Interviewer: The target is a Calx-beta domain-containing protein from the FCB group, possibly a single domain of it: MDTYKALKSKTVTVAGGGGFSETVTYQVPPAAKTQVGGGSGPVPSPLATSVNTQALVTSLYVCNTSAPTVGAAKLTVQVSNYDASSPVVTTLYSDLYVYGDTTFAVTLNLTLKESDELRVTIDQLGSDIPVIDITIFGIEMVTGVGPHA

The starting antibody Fv, with its heavy chain (HC) and light chain (LC) each numbered sequentially, is: VH: DVQLQESGPSLVKPSQTLSLTCSVTGDSITRNYNSWIRKFPGNRLEYMGYVNFNGALNYNPSLKSRISITRDTSKNQYYLDLNSVTTEDTATYYCANDPLLYWGQGTLVTVSA VL: DIVLTQSPATLSVTPGNSVSLSCRASQSVENDLHWYQQKSHESPRLLIKFALTLLSGIPSRFSGSGSGTDFTLSINSVETEDFGMYFCQQSEKMPFTFGGGTKLEIK

In silico complex, binder last:
């Protein structure tokens, strides 16, 4: 049963001591194999067809949970799409600022295929060390049904 | 295809700065993450840090303020400087992109008097 | 730092047999766990990303499983080209860390 859920949820602290950025990545996972006969573990079946997982990414929330005086973080949102032989990375949002005690929230209608990624990068501004909550919501769906190897 | 190649000296004396260059072809370093990794004798790998597509940095805290990663986008190159090296810094150094999908061939750097 | 413990340290196998390599994280890394192969005098090669996803061009005899703290790389019907070092690596928390490796060698 496909259900709307948090596809990825993570709290990050962009540390000033050793680093200035963090990236949270959601990757669409491969579909689970179908088992035949009720055994324990995958069973190769001549009746199996390749199935794929797709994700509908419905929303992204980026909350700077720090006090307003801590300052902002810079947000970049990218998609990595595989097309045949190599990934193609495109930017959805760049150079956005999420100030302390504020939230950037957006409704998305992204259909991502197996192995595609949604990347959320948070860059520290100045010497402040914000605490950022990132949540990506959507549905993971199985497409194509039948025999597979 | 993205290709990476490390270059720099193979021998560095203690207390000096180890400086390496990663040359990237097949894609721009401004489109992804550019990493440095090293492999010590005995097969231990250590992630050293990266410079991202915007020039922002993330360093392994264990390297404290000894490490510096920089880039020159006009040459499509990025660089590692590791200050105040000791014999414990003897390792094979790799550059990598995306951030660990494509790897260079690696270059052995020996630190000895 | 998140410590990744790989076992066994060395695994001797006759070609044609199947093996499983273990990686255990000191705390949950969710699915942010990746597997690499490194043959002598070569660079690491990414085999599996995010615990489960087999990279394009990697033989289908390789597969990954697990989540959270316990992960497995499986090789069905090992071939002579598969011998070498295998490393797991987590990207859940900086600094990224690698396991100590498993050496897969011919029996």
């Amino acid at each position: 049963m496909d259900t709307y859920k948090a596809l990825k949820s993570k709290t990050v602290t962009v540390a000033g001591g050793g680093g200035f950025s963090e990236t949270v990545t959601y990757q669409v996972p491969p579909a689970a194999k179908t088992q035949v006969g009720g055994g324990s573990g995958p069973v190769p079946s001549p009746l199996a067809t390749s199935v794929n997982t797709q994700a509908l990414v419905t929303s992204l929330y980026v909350c700077n949970t720090s006090a307003p005086t801590v300052g902002a973080a810079k947000l970049t949102v990218q998609v990595s799409n595989y097309d045949a032989s190599s990934p193609v990375v495109t930017t959805l949002y760049s150079d956005l600022y999420v100030y302390g005690d504020t939230t950037f929230a957006v409704t998305l209608n992204l259909t991502l295929k197996e192995s595609d990624e949604l990347r959320v990068t948070i860059d520290q501004l100045g010497s402040d060390i914000p605490v950022i909550d990132i949540t990506i919501f959507g549905i993971e769906m199985v497409t194509g049904v039948g025999p597979h190897a | 295809d993205v290709q990476l190649q490390e270059s720099g000296p193979s021998l560095v004396k203690p207390s000096q700065t180890l400086s390496l260059t990663c040359s990237v072809t097949g894609d721009s370093i401004t489109r992804n993450y550019n990493s440095w990794i090293r492999k010590f004798p005995g097969n231990r790998l250590e992630y050293m840090g990266y410079v991202n597509f915007n020039g922002a940095l993330n360093y392994n805290p264990s390297l404290k303020s000894r490490i510096s990663i920089t880039r020159d986008t006009s040459k499509n190159q990025y660089y590692l400087d590791l200050n105040s090296v000791t014999t414990e810094d003897t390792a094979t150094y790799y550059c990598a992109n995306d951030p660990l999908l494509y790897w260079g061939q690696g270059t052995l750097v020996t630190v000895s008097a | 730092d998140i410590v990744l413990t790989q076992s066994p340290a060395t695994l001797s196998v006759t070609p044609g047999n199947s093996v499983s390599l273990s990686c255990r994280a000191s705390q949950s890394v969710e699915n942010d766990l990746h597997w690499y192969q490194q043959k002598s005098h070569e660079s690491p090669r990414l085999l599996i990303k995010f615990a489960l996803t087999l990279l394009s061009g990697i033989p289908s005899r390789f597969s990954g499983s697990g989540s959270g703290t316990d992960f497995t790389l499986s090789i069905n019907s090992v071939e002579t080209e598969d011998f070498g070092m295998y490393f797991c690596q987590q990207s859940e928390k900086m600094p990224f860390t690698f396991g100590g490796g498993t050496k897969l060698e011919i029996k």

Designer: All structures and binding effects here are computed predictions, not measurements.

Interviewer: What does the first candidate, HC D to N at position 98, do?

Designer: Predicted affinity is about unchanged, so the starting design remains the working design. In CDR-H3, the salt bridge to target R119 becomes a hydrogen bond, while LC K49 gains contacts with target Q27 and S115. A neutral polar partner apparently suffices for this arginine.

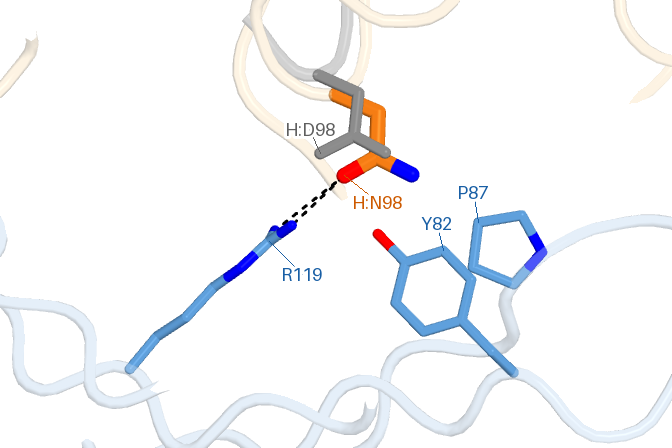
HC D to N at position 98 near target Y82, P87 and R119, with the old side chain gray, the new orange and target residues blue. Only one of the repeated predictions is pictured each time, with dashes for its possible hydrogen bonds; the description keeps to bonds found in a majority of the models.

Interviewer: And HC N to D at position 58 with LC L to A at position 52?

Designer: Predicted affinity decreases sharply, and the model cannot place the antibody reliably. HC N58 lies against target G19 and hydrogen-bonds to the S21 backbone; LC L52 covers target P30. Aspartate lacks asparagine's side-chain hydrogen-bond donor and alanine offers less surface, so either could be responsible.

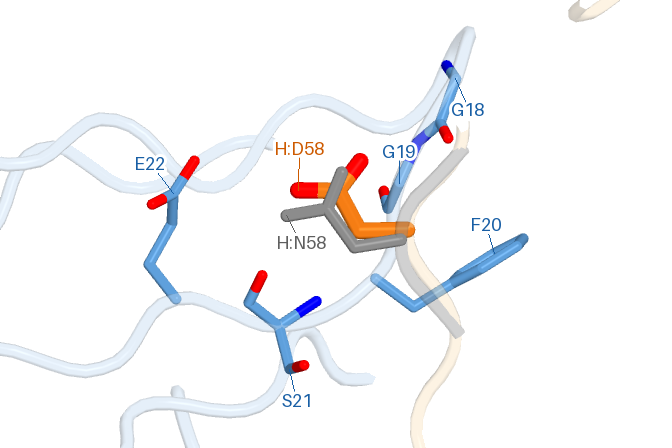
HC N to D at position 58, overlaid on the earlier pose, beside target G18 through E22.

Interviewer: What about LC L to I at position 52 and LC S to P at position 91?

Designer: That is a poorer predicted binder. Isoleucine still meets target P30, while proline loses serine's faint contact with target K10. Hydrogen bonds from HC R31 to the target V89 backbone and from HC N32 to target R119 also disappear. Proline may distort CDR-L3, but the edits aren't separated.

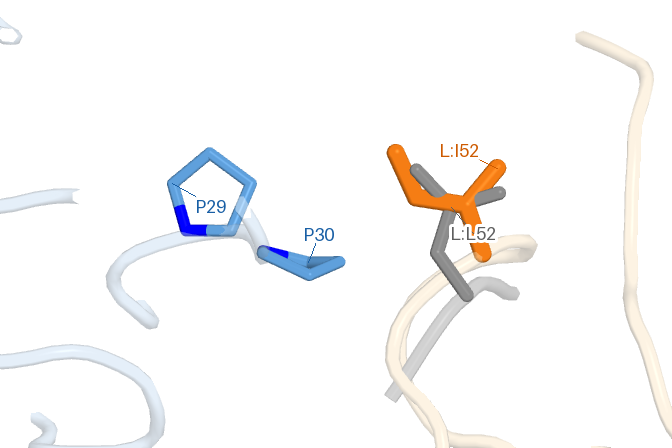
LC L to I at position 52 beside target P29 and P30.

Interviewer: Next is HC L to I at position 57.

Designer: Predicted affinity holds roughly steady, and the edit isn't kept. This CDR-H2 residue retains backbone pairing with target S21 but loses its contacts with F20. Elsewhere, HC Y102 meets target P87 and HC N32 releases target R119. Backbone pairing may explain the tolerance, since either residue can provide it.

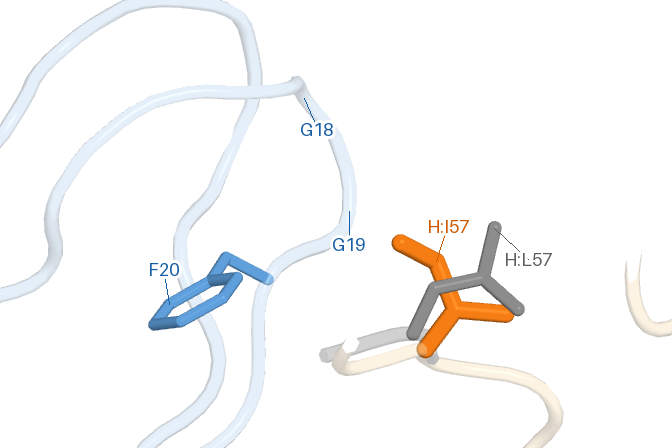
HC L to I at position 57 beside target G18, G19 and F20.

Interviewer: How does LC K to F at position 49 fare?

Designer: It is a far poorer predicted binder, with no dependable placement. This framework lysine forms a salt bridge with target E117, despite the like charge of target R119 nearby. A phenyl ring cannot replace that pairing.

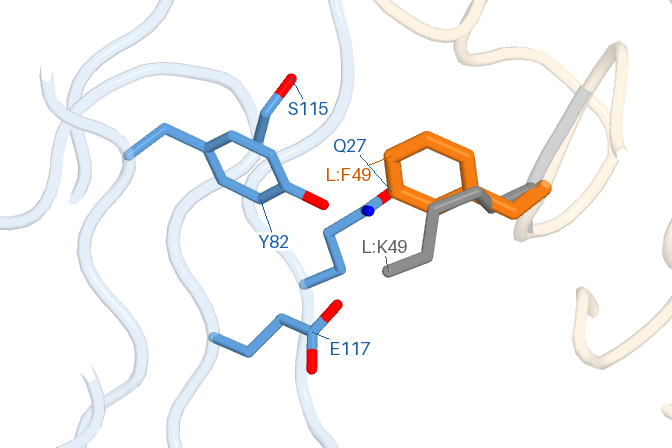
LC K to F at position 49, overlaid on the earlier pose, near target Q27, Y82, S115 and E117.

Interviewer: And HC F to S at position 53 with LC F to T at position 50?

Designer: Predicted affinity decreases steeply, leaving the binding arrangement uncertain. HC F53 rests on target T76, Q78 and T121, and LC F50 on target T25 and Q27. Small polar replacements probably leave these strand surfaces uncovered, though I can't apportion the loss.

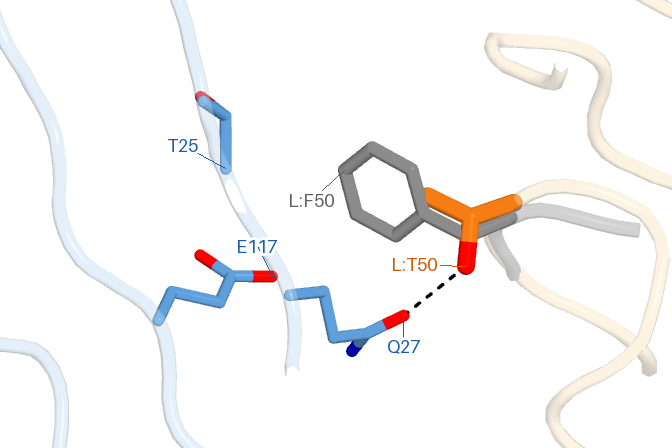
LC F to T at position 50 near target T25, Q27 and E117.

Interviewer: What happens with LC K to Y at position 49?

Designer: This too is a much poorer predicted binder, without a reliable docking position. Tyrosine's hydroxyl evidently cannot stand in for the charge facing target E117, and ring bulk may also hurt.

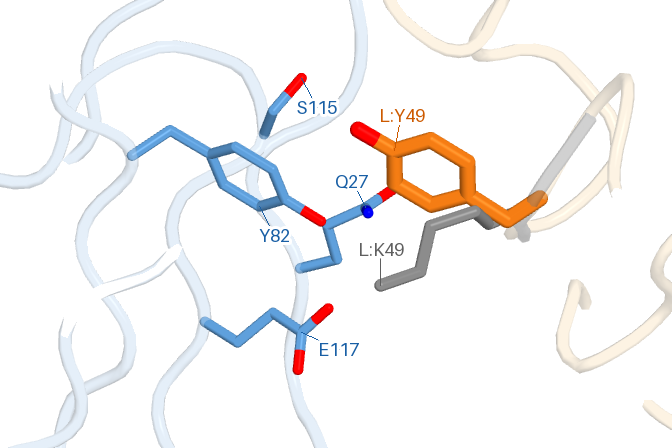
LC K to Y at position 49, overlaid on the earlier pose, near target Q27, Y82, S115 and E117.

Interviewer: Then HC N to Y at position 58 with LC E to D at position 92?

Designer: Predicted affinity hardly moves, and neither edit is kept. Tyrosine only grazes target S21, while aspartate preserves the salt bridge and backbone hydrogen bond to target K10. LC D32 also pairs with K10, perhaps offsetting losses such as the bond from HC N52 to target D123.

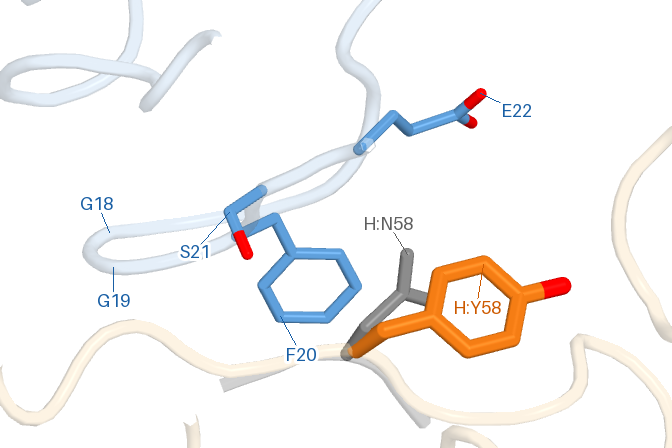
HC N to Y at position 58 beside target G18 through E22.

Interviewer: What of LC F to N at position 50?

Designer: Predicted affinity decreases. In CDR-L2, asparagine touches and hydrogen-bonds to target Q27 but no longer covers T25, and neighboring LC T53 loses its own bond to Q27. The ring's broad surface seems worth more than the new polar contact.

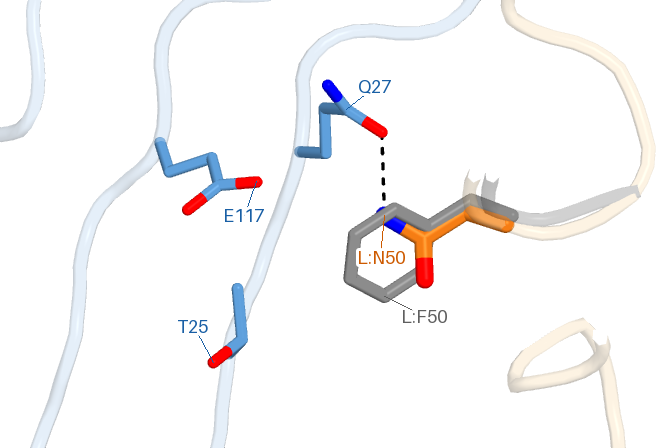
LC F to N at position 50 near target T25, Q27 and E117.

Interviewer: And HC N to K at position 52?

Designer: The candidate is a far poorer predicted binder, with no trustworthy placement. Asparagine hydrogen-bonds to target D123. Lysine might seem a natural partner for that acid, but its length may not fit this part of CDR-H2.

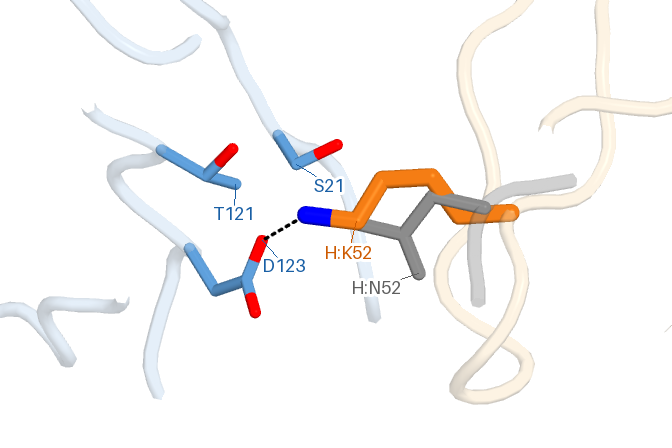
HC N to K at position 52 near target S21, T121 and D123.

Interviewer: How about HC D to P at position 98?

Designer: Predicted affinity decreases. The salt bridge to target R119 vanishes, as do hydrogen bonds from HC R31, N32 and Y33. Unlike asparagine, proline offers the arginine no polar side chain, and it may reshape the loop.

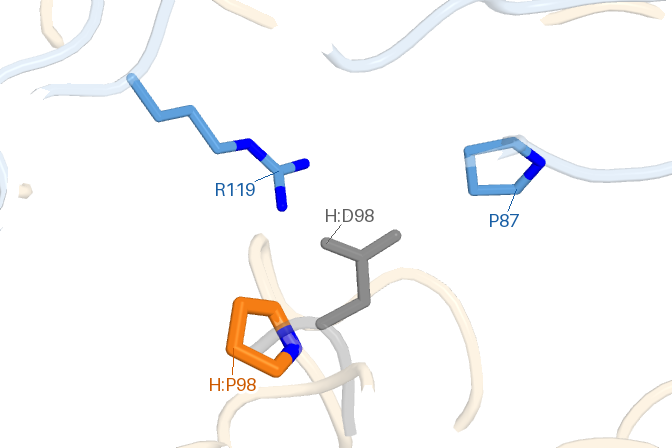
HC D to P at position 98 near target P87 and R119.

Interviewer: What follows from HC L to F at position 57 with HC N to D at position 58?

Designer: A large decrease in predicted affinity, and no settled binding arrangement. The original residues run along target G19 to S21. Both candidates containing HC D58 fare badly, whereas tyrosine is tolerated, so I suspect the charge, perhaps because target E22 is nearby. Aspartate is never tested alone, though.

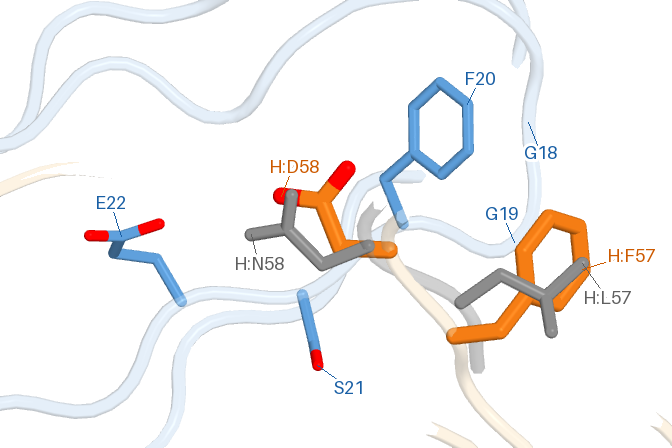
HC L to F at position 57 and N to D at position 58 beside target G18 through E22.

Interviewer: And HC F to L at position 53?

Designer: This is a better predicted binder and becomes the working design. Leucine keeps contact with target Q78, though not T76 or T121 in this model. Adjacent HC N54 gains a hydrogen bond to target T76, while HC N32 loses its bond to target R119. A smaller hydrophobic residue may let the loop settle more favorably.

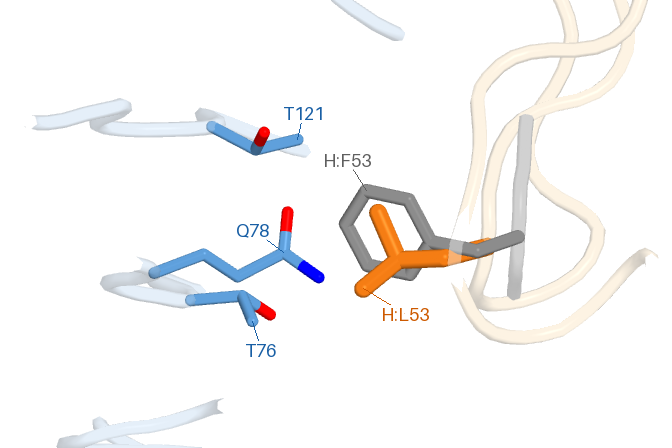
HC F to L at position 53 near target T76, Q78 and T121.

Interviewer: What about HC L to F at position 53 with LC L to F at position 52?

Designer: Predicted affinity decreases. HC F53 again spans target T76, Q78 and T121, but HC N54 loses its bond to T76. LC F52 still touches target P30. Undoing the previous edit could explain the decrease, so the LC ring's effect is unclear.

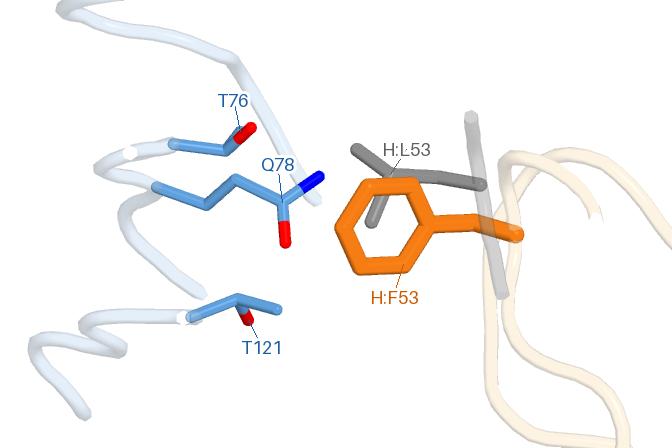
HC L to F at position 53 near target T76, Q78 and T121.

Interviewer: Next, HC P to Q at position 99 with LC D to E at position 32?

Designer: Predicted affinity increases, and both edits join the working design. In CDR-H3, proline makes no lasting target contact, whereas glutamine hydrogen-bonds to target T25 and lies against R119. In CDR-L1, glutamate keeps the salt bridge to target K8, although LC E30 loses its own. Glutamine's reach is a plausible cause, but neither edit is isolated.

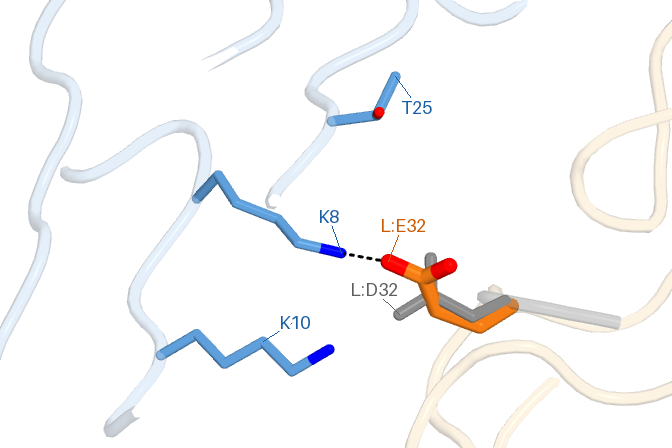
LC D to E at position 32 near target K8, K10 and T25.

Interviewer: And HC L to D at position 53 with HC Y to M at position 102?

Designer: It is a poorer predicted binder. In the working design, leucine now touches target T76, Q78 and T121; aspartate holds none of them. Methionine loses tyrosine's marginal contact with target S86 and P87. Losing the hydrophobic cover probably matters more, though the edits come together.

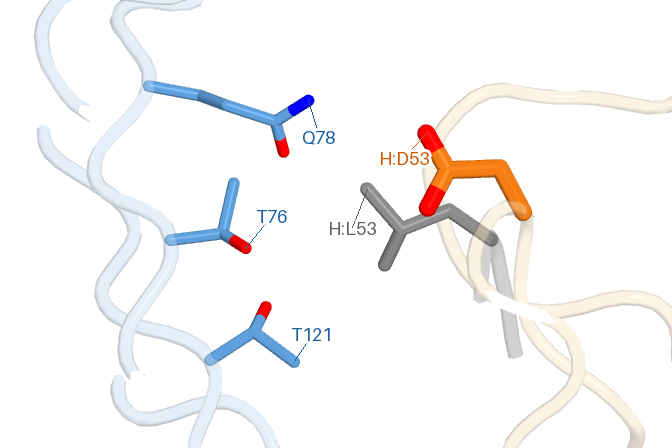
HC L to D at position 53 near target T76, Q78 and T121.

Interviewer: Which design comes out best overall?

Designer: The working design, a better predicted binder than the start, with a confidently modelled interface. It carries HC F to L at position 53, HC P to Q at position 99 and LC D to E at position 32: VH: DVQLQESGPSLVKPSQTLSLTCSVTGDSITRNYNSWIRKFPGNRLEYMGYVNLNGALNYNPSLKSRISITRDTSKNQYYLDLNSVTTEDTATYYCANDQLLYWGQGTLVTVSA VL: DIVLTQSPATLSVTPGNSVSLSCRASQSVENELHWYQQKSHESPRLLIKFALTLLSGIPSRFSGSGSGTDFTLSINSVETEDFGMYFCQQSEKMPFTFGGGTKLEIK

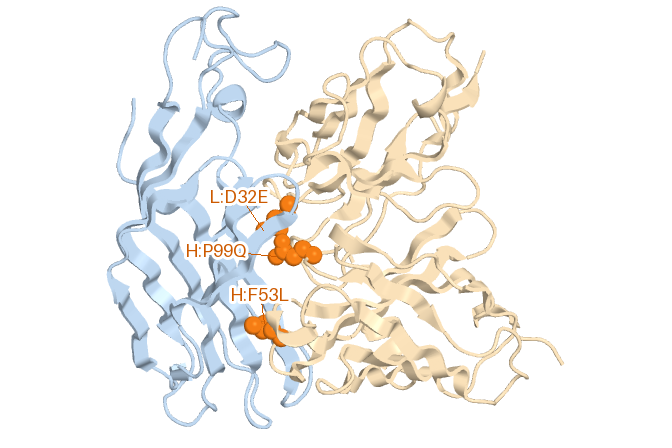
The final complex, with the target pale blue, the binder pale orange and side chains that differ from the start as orange spheres.

Interviewer: What does this target want from a binder?

Designer: The predictions favor hydrophobic cover on its strands: leucine at HC 53 over target T76, Q78 and T121, and phenylalanine at LC 50 over target T25 and Q27. They favor lysine at LC 49 for target E117, aspartate or asparagine at HC 98 for target R119, and asparagine at HC 52 for target D123. The best design also has backbone pairing at HC 57, glutamine at HC 99, and acids at LC 32 and 92 facing target K8 and K10.

They disfavor aromatics at LC 49, asparagine at LC 50, lysine at HC 52 and proline at HC 98. Less certainly, because those edits come in pairs, they argue against aspartate at HC 58 and small polar residues at HC 53.